# Redesigning a 72-residue minibinder against a TIGR03067 domain-containing protein

The target is a TIGR03067 domain-containing protein from Aquisphaera.

Target sequence: MSTTVMLAISLAALGGDPPADDLKALQGTWEVVAMEREKETVPAEDFKGWTARYEGNKVTLMDGDRVHRRGIVTLDPSRTPRSINTWDRDGPYEDQTSPGIYEIQGDTLKLAFAKPGQERPTAFTTKTGPAVLVVTYKRAKK

Starting minibinder: MIEELRRLLEEFERLDREVGEGRDYDELYEVAERVYRLWKEAAARGFEEELASLRKRYPLGRRVAVLSVYAK

The predicted pose of the binder on its target:
Amino acid sequence: MSTTVMLAISLAALGGDPPADDLKALQGTWEVVAMEREKETVPAEDFKGWTARYEGNKVTLMDGDRVHRRGIVTLDPSRTPRSINTWDRDGPYEDQTSPGIYEIQGDTLKLAFAKPGQERPTAFTTKTGPAVLVVTYKRAKK
Amino acid sequence: MIEELRRLLEEFERLDREVGEGRDYDELYEVAERVYRLWKEAAARGFEEELASLRKRYPLGRRVAVLSVYAK
């Protein structure tokens, strides 16, 4: 079978389904619906109004109208769990990169992050391992 | 402990207002962490009535649990 024929038809034939385009799925605004930090569940009133907006690879974290953090995300869906790096343009980790993992299922996005310089989390929990934050988002209806 | 927590909450709300004027977030996040930790200690020691009063007086203080994750 010639490589020319495969180019027209056959990404599926060479390696199964094409990789998911998680960056496209990530686009838009997401509201925090659950948060765990330092082995404890954060009460909902404490995160009410927090959102994340993704535009291309740019992320903006907001508390109501106030921007708290802007960054650049890099996804690697080939890892298990799928990995995300967030480079911070500003905020307390300015010019540093937080290692994390992510899962997108429909309108639900789950993230776990360690602090810059730490190992990447392998599970969505702060009770063991390096993650200091686990956040569940729901896609905002707009 | 409770008066120290009250002073930290007052400082937190002052810094929170100033951040919207272009100030650096670092001090805000540090004070948020101090409030978060002292609040947890006060709760563990049974200061429920005092903490309820502080929550009414300083309503933005509930946000420290999220903000303090970003403290250095």

Every structure below, and every verdict that a change strengthens, weakens or preserves binding, is computed, not measured in a lab.

## 1. Y25→W, Y36→R, A65→F

Swap in Y25→W, Y36→R and A65→F together, and the binder ends up a weaker binder, by prediction. In the parent sequence, the Y25 side chain hydrogen-bonds to the backbone of the target's V67 and packs on its H68. Binder Y36, on helix 2, lies against the target's R37, while A65, on helix 4, makes a backbone hydrogen bond to that same R37 and touches D46. The model finds no reliable placement for the three new side chains. Y36→R sets positive charge near positive charge, which may contribute, but the replacements came together and can't be ranked. The parent sequence stays.

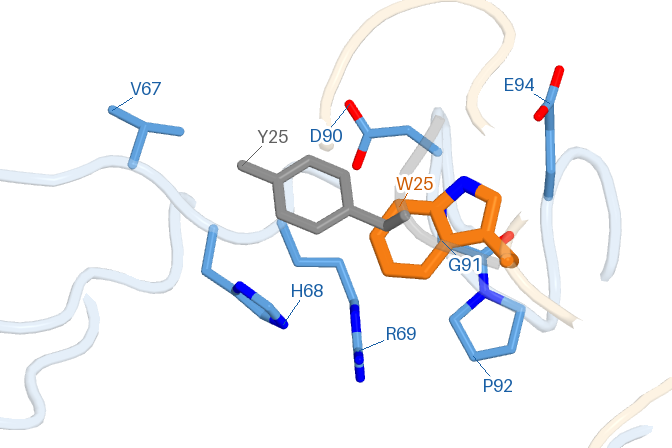
Y25→W in close-up, with the old side chain in gray, the new one in orange and target residues V67, H68, R69 and P92 among those in blue. In every panel, a dashed line is a polar contact in that particular model; some don't hold up in repeat predictions, and the text doesn't count them.

## 2. V66→Y

V66→Y vs. the parent sequence: weaker, the model predicts. V66 sits on helix 4 and packs on the target's M35, F47 and W50, a largely apolar patch. Y66 keeps M35 and W50, reaches L61 and L133, and hydrogen-bonds to R69, but it loses F47. Nearby, binder A65 lets go of D46, while R62 picks up that residue and Y70 picks up Y93. Perhaps a bulkier side chain with a polar hydroxyl suits this patch less well, despite its extra contacts. V66 remains in the parent sequence.

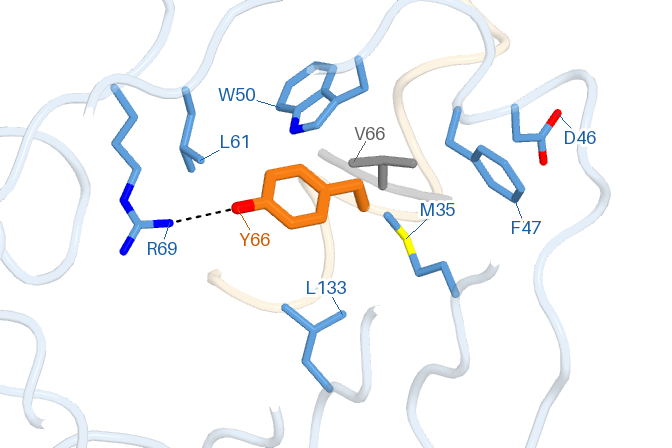
V66→Y in close-up, with target residues M35, F47, W50, L61, R69 and L133 among those drawn.

## 3. V66→I

Predicted binding of this binder to the target, given V66→I, rises. I66 packs on the same three target residues as valine did: M35, F47 and W50. Elsewhere, binder Y36 gains a hydrogen bond to E40, R55 a salt bridge with D46, and R62 a packing contact with D46. There are costs too, as L67 eases off W50 and H68, and V69 leaves L133. A likely reason for the gain is that isoleucine adds a little greasy bulk without adding polarity. I66 is carried forward into the parent sequence.

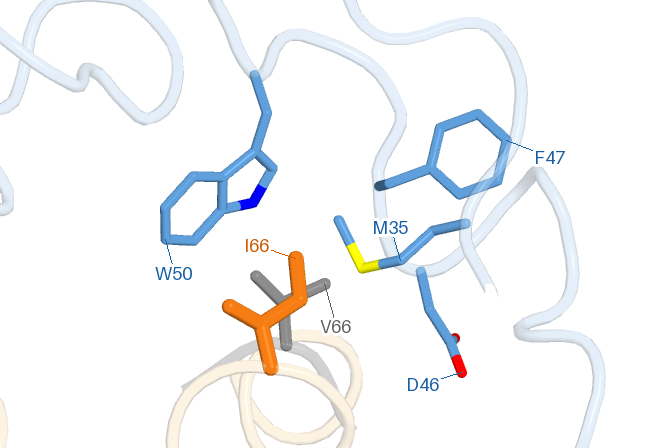
V66→I in close-up, with target residues M35, D46, F47 and W50 drawn.

## 4. R55→W, R62→L, Y70→K

Computed annotation for R55→W, R62→L and Y70→K: strongly affinity-reducing. In the parent sequence, R55 on helix 3 forms salt bridges with the target's E45 and D46. R62 on helix 4 packs on D46 and pairs with D63. Y70, near the end of that helix, hydrogen-bonds to H68 and R69 and packs on H68, P92 and Y93. None of the replacements settles into a trustworthy position. Two of them remove positive charge facing acidic target residues, a plausible part of the loss, though the trio can't be untangled. The parent sequence is unchanged.

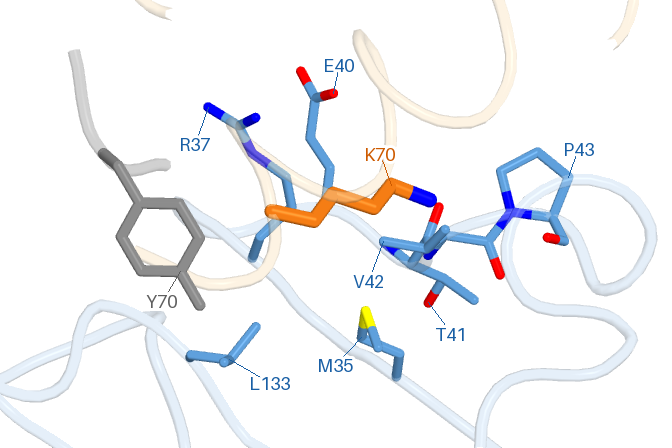
Y70→K in close-up, laid onto the earlier design's pose, with target residues M35, R37, E40, T41, V42, P43 and L133 drawn.

## 5. L67→F

Binding with L67→F worsens greatly, according to the prediction. L67, on helix 4, only grazes the target's W50 and H68, whereas F67 packs on both. Binder Y25 and Y29 also gain hydrogen bonds to H68, Y25's to its backbone, and R63 gains one to the backbone of D46. Against that, R55 loses its salt bridge with D46 and Y70 its hydrogen bond to H68. Those losses may matter, but the contacts as a whole don't explain so large a drop. L67 stays.

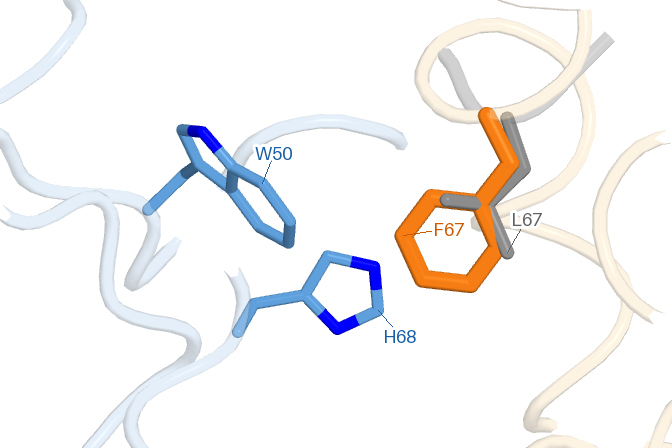
L67→F in close-up, with target residues W50 and H68 drawn.

## 6. L67→A

For the binder in complex with the target, the L67→A variant is predicted to be a strongly affinity-reducing change. This time the side chain shrinks, and the light contact that L67 makes with the target's W50 and H68 has no dependable counterpart in the model. Alanine offers less apolar surface, which may be part of the story, yet a grazing contact seems too little to account for the whole effect. L67 stays again.

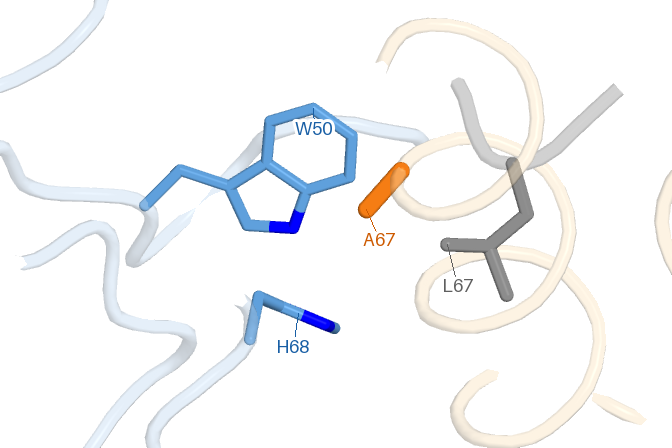
L67→A in close-up, with target residues W50 and H68 drawn.

## 7. Y36→D, I66→M, L67→I

Swap in Y36→D, I66→M and L67→I, and the binder ends up far weaker, in the model's estimate. Y36 had packed on the target's R37 and hydrogen-bonded to E40. D36 forms a salt bridge with that R37 but brings its negative charge close to E38. M66 keeps M35 and W50 but loses F47, and I67 packs on H68. The whole binder shifts: K40 now sits near the target's R37, like charge by like charge, A65 leaves D46, and Y70 loses H68. The new charge clashes may contribute, but no single replacement can be blamed. The parent sequence holds.

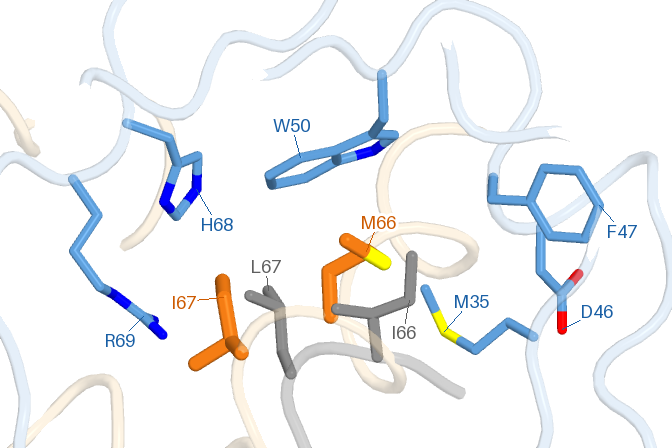
I66→M and L67→I in close-up, with target residues M35, D46, F47, W50, H68 and R69 drawn.

## 8. R37→H

R37→H vs. the parent sequence: much weaker, by prediction. This is the binder's own R37, on helix 2, which has no lasting contact with the target. H37 merely brushes the target's R37 and E38. The pose moves, however. Binder D16 loses its backbone hydrogen bond to R66, Y36 loses E40, and R62 trades its salt bridge with D63 for one with D46. E33 gains a salt bridge with the target's R37 while crowding E38. The lost contacts may play a part, but they don't clearly explain the size of the fall. The binder keeps R37.

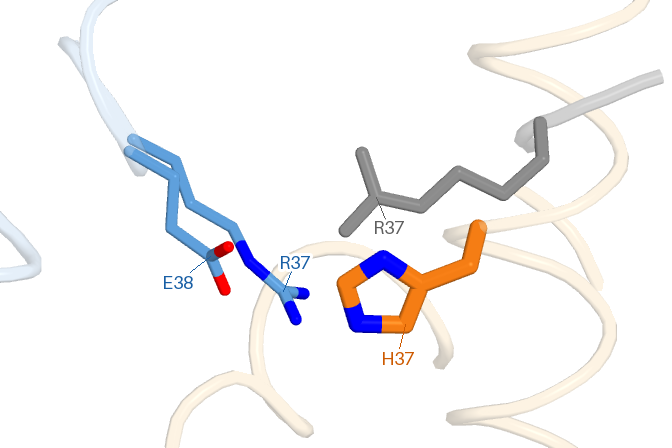
Binder R37→H in close-up, with target residues R37 and E38 drawn.

## 9. R62→Q

Predicted binding of this binder to the target, given R62→Q, drops sharply. R62, on helix 4, packs on the target's D46 and forms a salt bridge with D63. Q62 gets no firm position in the model. Glutamine is polar but uncharged, so it can't replace the salt bridge, and that is the likeliest reason for the loss. R62 stays in the parent sequence.

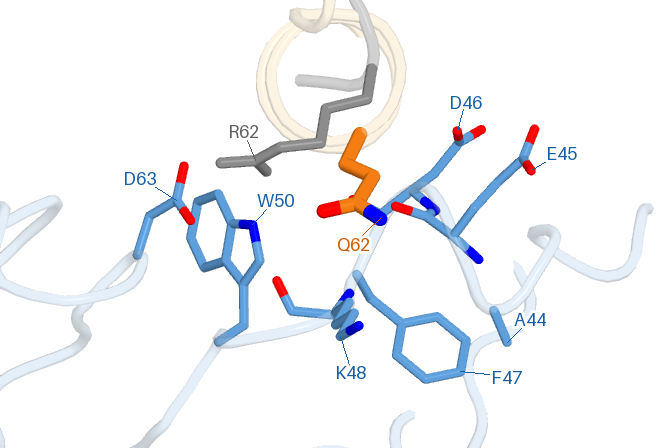
R62→Q in close-up, laid onto the earlier design's pose, with target residues E45, D46, W50 and D63 among those drawn.

## 10. Y29→E, R55→S, A65→S

Computed annotation for Y29→E, R55→S and A65→S: strongly affinity-reducing. Y29, on helix 2, packs on the target's P92. R55 forms salt bridges with E45 and D46, and A65 makes a backbone hydrogen bond to the target's R37 while touching D46. The model can't place the three new side chains with any assurance. Serine's lack of charge at position 55 would cost the salt bridges, which may be one factor among several. The parent sequence carries on as before.

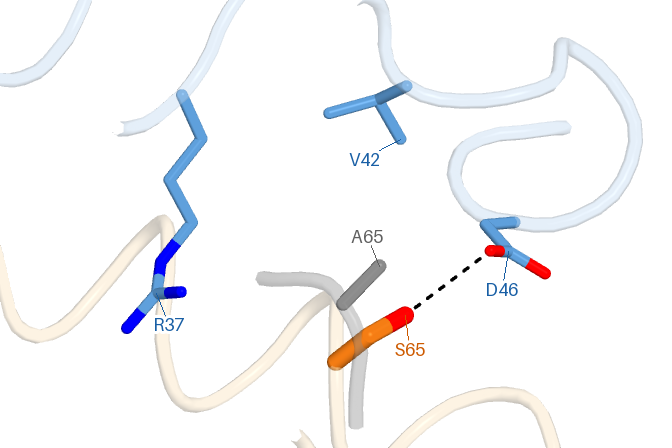
A65→S in close-up, with target residues R37, V42 and D46 drawn.

## 11. Y25→Q

Binding with Y25→Q worsens greatly, the model predicts. Y25 lies in the loop before helix 2, and in the current parent sequence it packs on the target's G91. Q25 has no well-defined place. One contact with a glycine is too little to explain a change this large, so the cause stays open. Y25 remains.

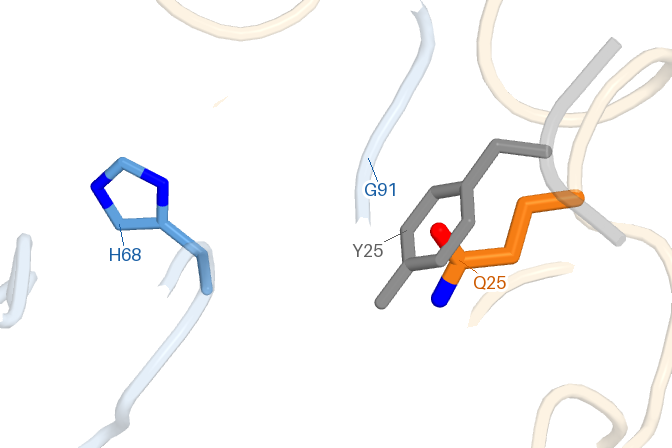
Y25→Q in close-up, with target residues H68 and G91 drawn.

## 12. D16→A, K40→E, I66→S

For the binder in complex with the target, the D16→A, K40→E, I66→S variant is predicted to be a strongly affinity-reducing change. D16, on helix 1, holds the target's R66 through both a salt bridge and a backbone hydrogen bond. K40, on helix 2, pairs with the target's E40, and I66 fills the M35, F47 and W50 patch. The replacements have no clear positions. Together they remove one charge, reverse another and put a small polar group on an apolar patch, any of which could hurt. The parent sequence is kept.

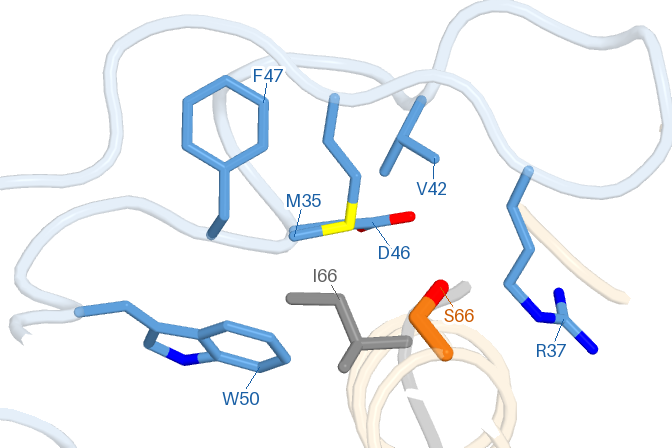
I66→S in close-up, with target residues M35, R37, V42, D46, F47 and W50 drawn.

## 13. D16→R

Swap in D16→R, and the binder ends up far weaker, by prediction. Here position 16 changes alone. D16's salt bridge and backbone hydrogen bond to the target's R66 give way to a side chain the model can't pin down. Arginine facing arginine should repel, which is the probable reason. D16 stays.

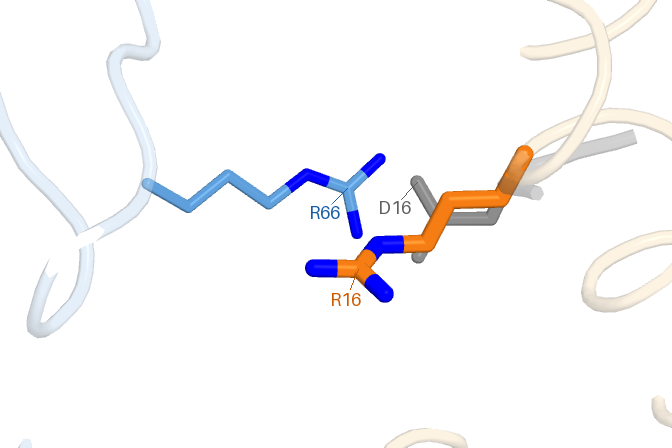
D16→R in close-up, laid onto the earlier design's pose, with target residue R66 drawn.

## 14. I66→L

I66→L vs. the parent sequence: much weaker, the model predicts. I66 packs on the target's M35, F47 and W50, while L66 has no settled position. Leucine matches isoleucine in size and is just as apolar, so the difference presumably lies in shape, with the side chain branching at a different point. I66 remains.

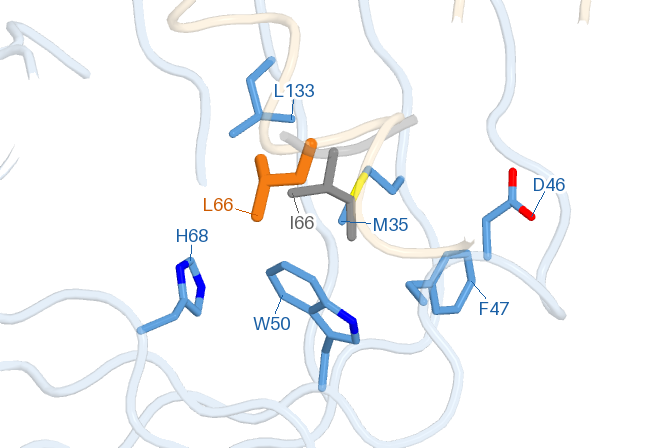
I66→L in close-up, with target residues M35, D46, F47, W50, H68 and L133 drawn.

## 15. Y70→W

Predicted binding of this binder to the target, given Y70→W, rises. Y70 had hydrogen-bonded to the target's H68 and R69 and packed on H68, P92 and Y93. W70 gives up those hydrogen bonds and packs on R69, Y93, F113, K115 and V132. Binder V19 gains a backbone hydrogen bond to R66, although D16 loses its salt bridge there and Y36 loses E40. The larger aromatic surface probably repays the lost polar contacts. W70 joins the parent sequence.

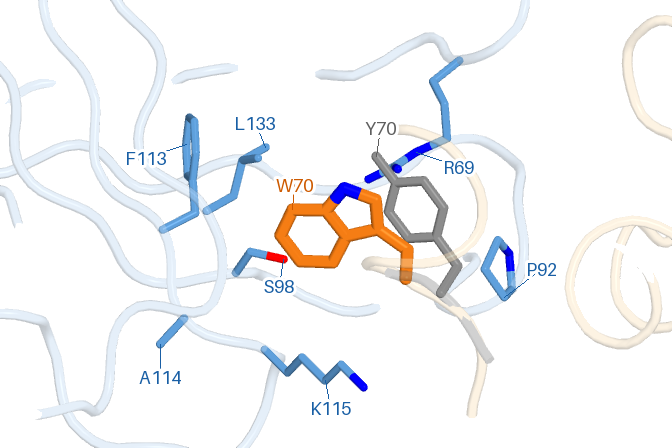
Y70→W in close-up, with target residues R69, P92, F113, K115 and L133 among those drawn.

## 16. Y25→D, D26→G, L51→A

Computed annotation for Y25→D, D26→G and L51→A: affinity-reducing. Y25 had packed on the target's D90 and G91, and D25 instead forms a salt bridge with R69. D26 only grazed P92, and G26 touches nothing steadily. L51, on helix 3, makes no lasting target contact before or after. D16 regains its salt bridge with R66, but R62 loses the one with D63. The contacts don't settle the matter. L51 may help pack the binder itself, in which case alanine would weaken that support. The parent sequence stays.

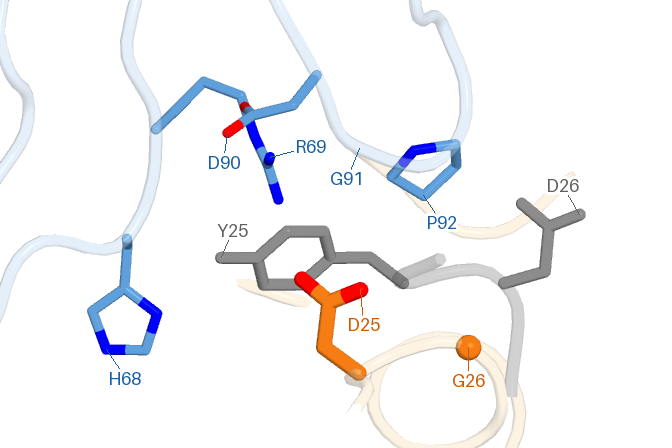
Y25→D and D26→G in close-up, with target residues H68, R69, D90, G91 and P92 drawn.

## 17. D26→G, L51→A, G61→A

Binding with D26→G, L51→A and G61→A worsens greatly, in the prediction. None of the three positions holds a steady target contact, apart from D26's slight touch on P92, which glycine loses. Still, the pose shifts: D16 and V19 lose their backbone hydrogen bonds to the target's R66, and E33 moves near R37 and E38. The trouble may begin inside the binder rather than at the interface, but this set can't show where. The parent sequence is unchanged.

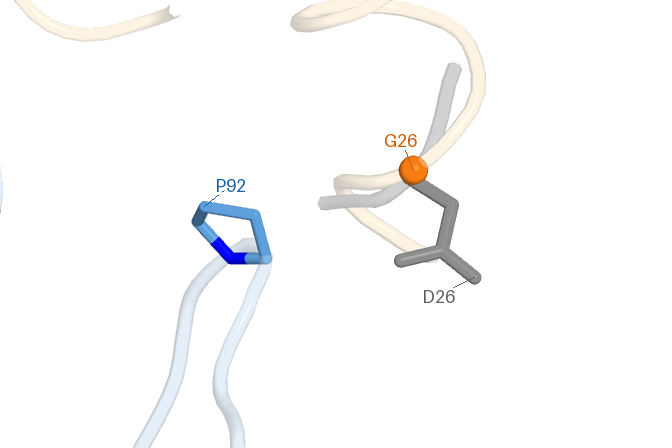
D26→G in close-up, with target residue P92 drawn.

## 18. Y25→D, D26→G, F47→Y

For the binder in complex with the target, the Y25→D, D26→G, F47→Y variant is predicted to be an affinity-enhancing change. D25 now only skims the target's G91 and P92, and G26 has no steady contact. The binder's own F47, in a loop, touches no target residue, and neither does Y47. The gains lie elsewhere: D16 restores its salt bridge with R66, Y29 hydrogen-bonds to R69, and Y36 to E40. These polar contacts plausibly help, though which replacement brings them is unknown. All three are carried forward.

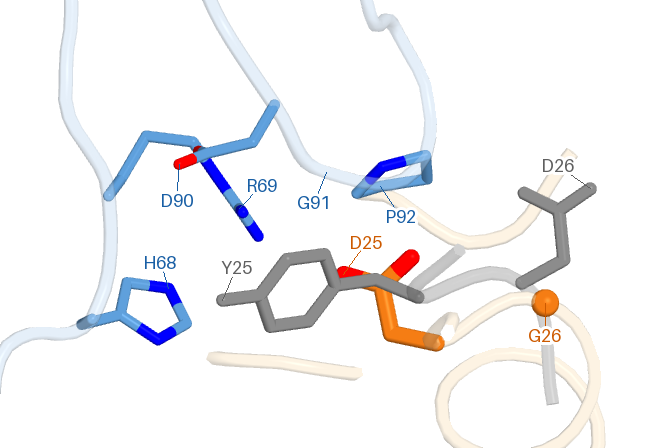
Y25→D and D26→G in close-up, with target residues H68, R69, D90, G91 and P92 drawn.

## 19. W70→Y

Swap in W70→Y, and the binder ends up far weaker, by prediction. W70 packs on the target's Y93, K115, V132 and L133, while Y70 packs only on P92. The pose shifts, and D16's backbone hydrogen bond to R66, Y29's bond to R69 and Y36's to E40 all disappear. Tyrosine's smaller aromatic surface is a likely cause. W70 stays.

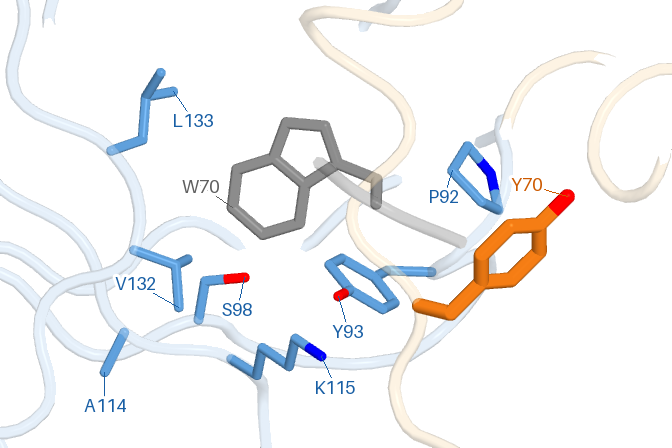
W70→Y in close-up, with target residues P92, Y93, K115, V132 and L133 among those drawn.

## The best design

The best design overall is the parent sequence as it now stands, with Y25→D, D26→G, F47→Y, V66→I and Y70→W relative to the start. It is predicted to bind far more strongly than the starting design.

Final sequence: MIEELRRLLEEFERLDREVGEGRDDGELYEVAERVYRLWKEAAARGYEEELASLRKRYPLGRRVAILSVWAK

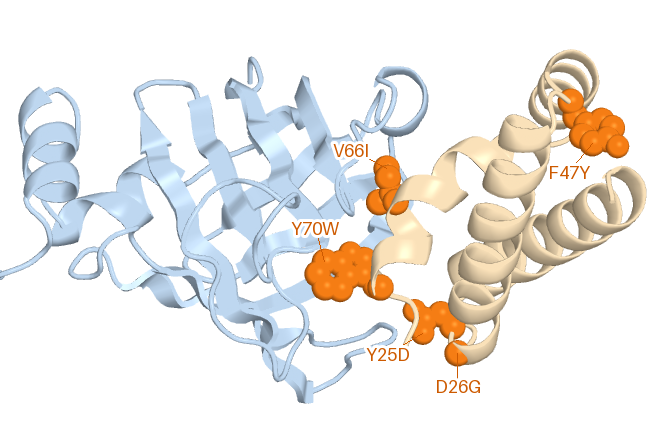
The whole final complex, with the target in pale blue, the binder in pale orange and the side chains that differ from the start as orange spheres.

## What this target wants from a binder

The predictions favor a helix 4 that carries much of the interface. Position 66 wants a branched, purely apolar side chain against the target's M35, F47 and W50. Isoleucine does better than valine, while tyrosine and leucine each lose alone. Position 70 wants a broad aromatic: tryptophan beats tyrosine in both directions of the swap. Position 67 favors leucine over phenylalanine or alanine, for reasons the contacts leave unclear.

Around that apolar center, charge should complement charge. An arginine at 62 suits D46 and D63, and an acid at 16 suits R66, where arginine fails. R55 facing E45 and D46, and K40 facing E40, look useful for the same reason, but they were only changed in company. So was Y36, whose contacts with the target's R37 and E40 seem worth keeping.

Position 25 is less certain. Glutamine loses alone and tryptophan loses in company, while aspartate appears in both a weaker and a stronger combination. L51→A appears only in weaker combinations, so it is best avoided until tested alone. The binder's R37 also merits caution, since histidine there is predicted to be costly despite little direct contact.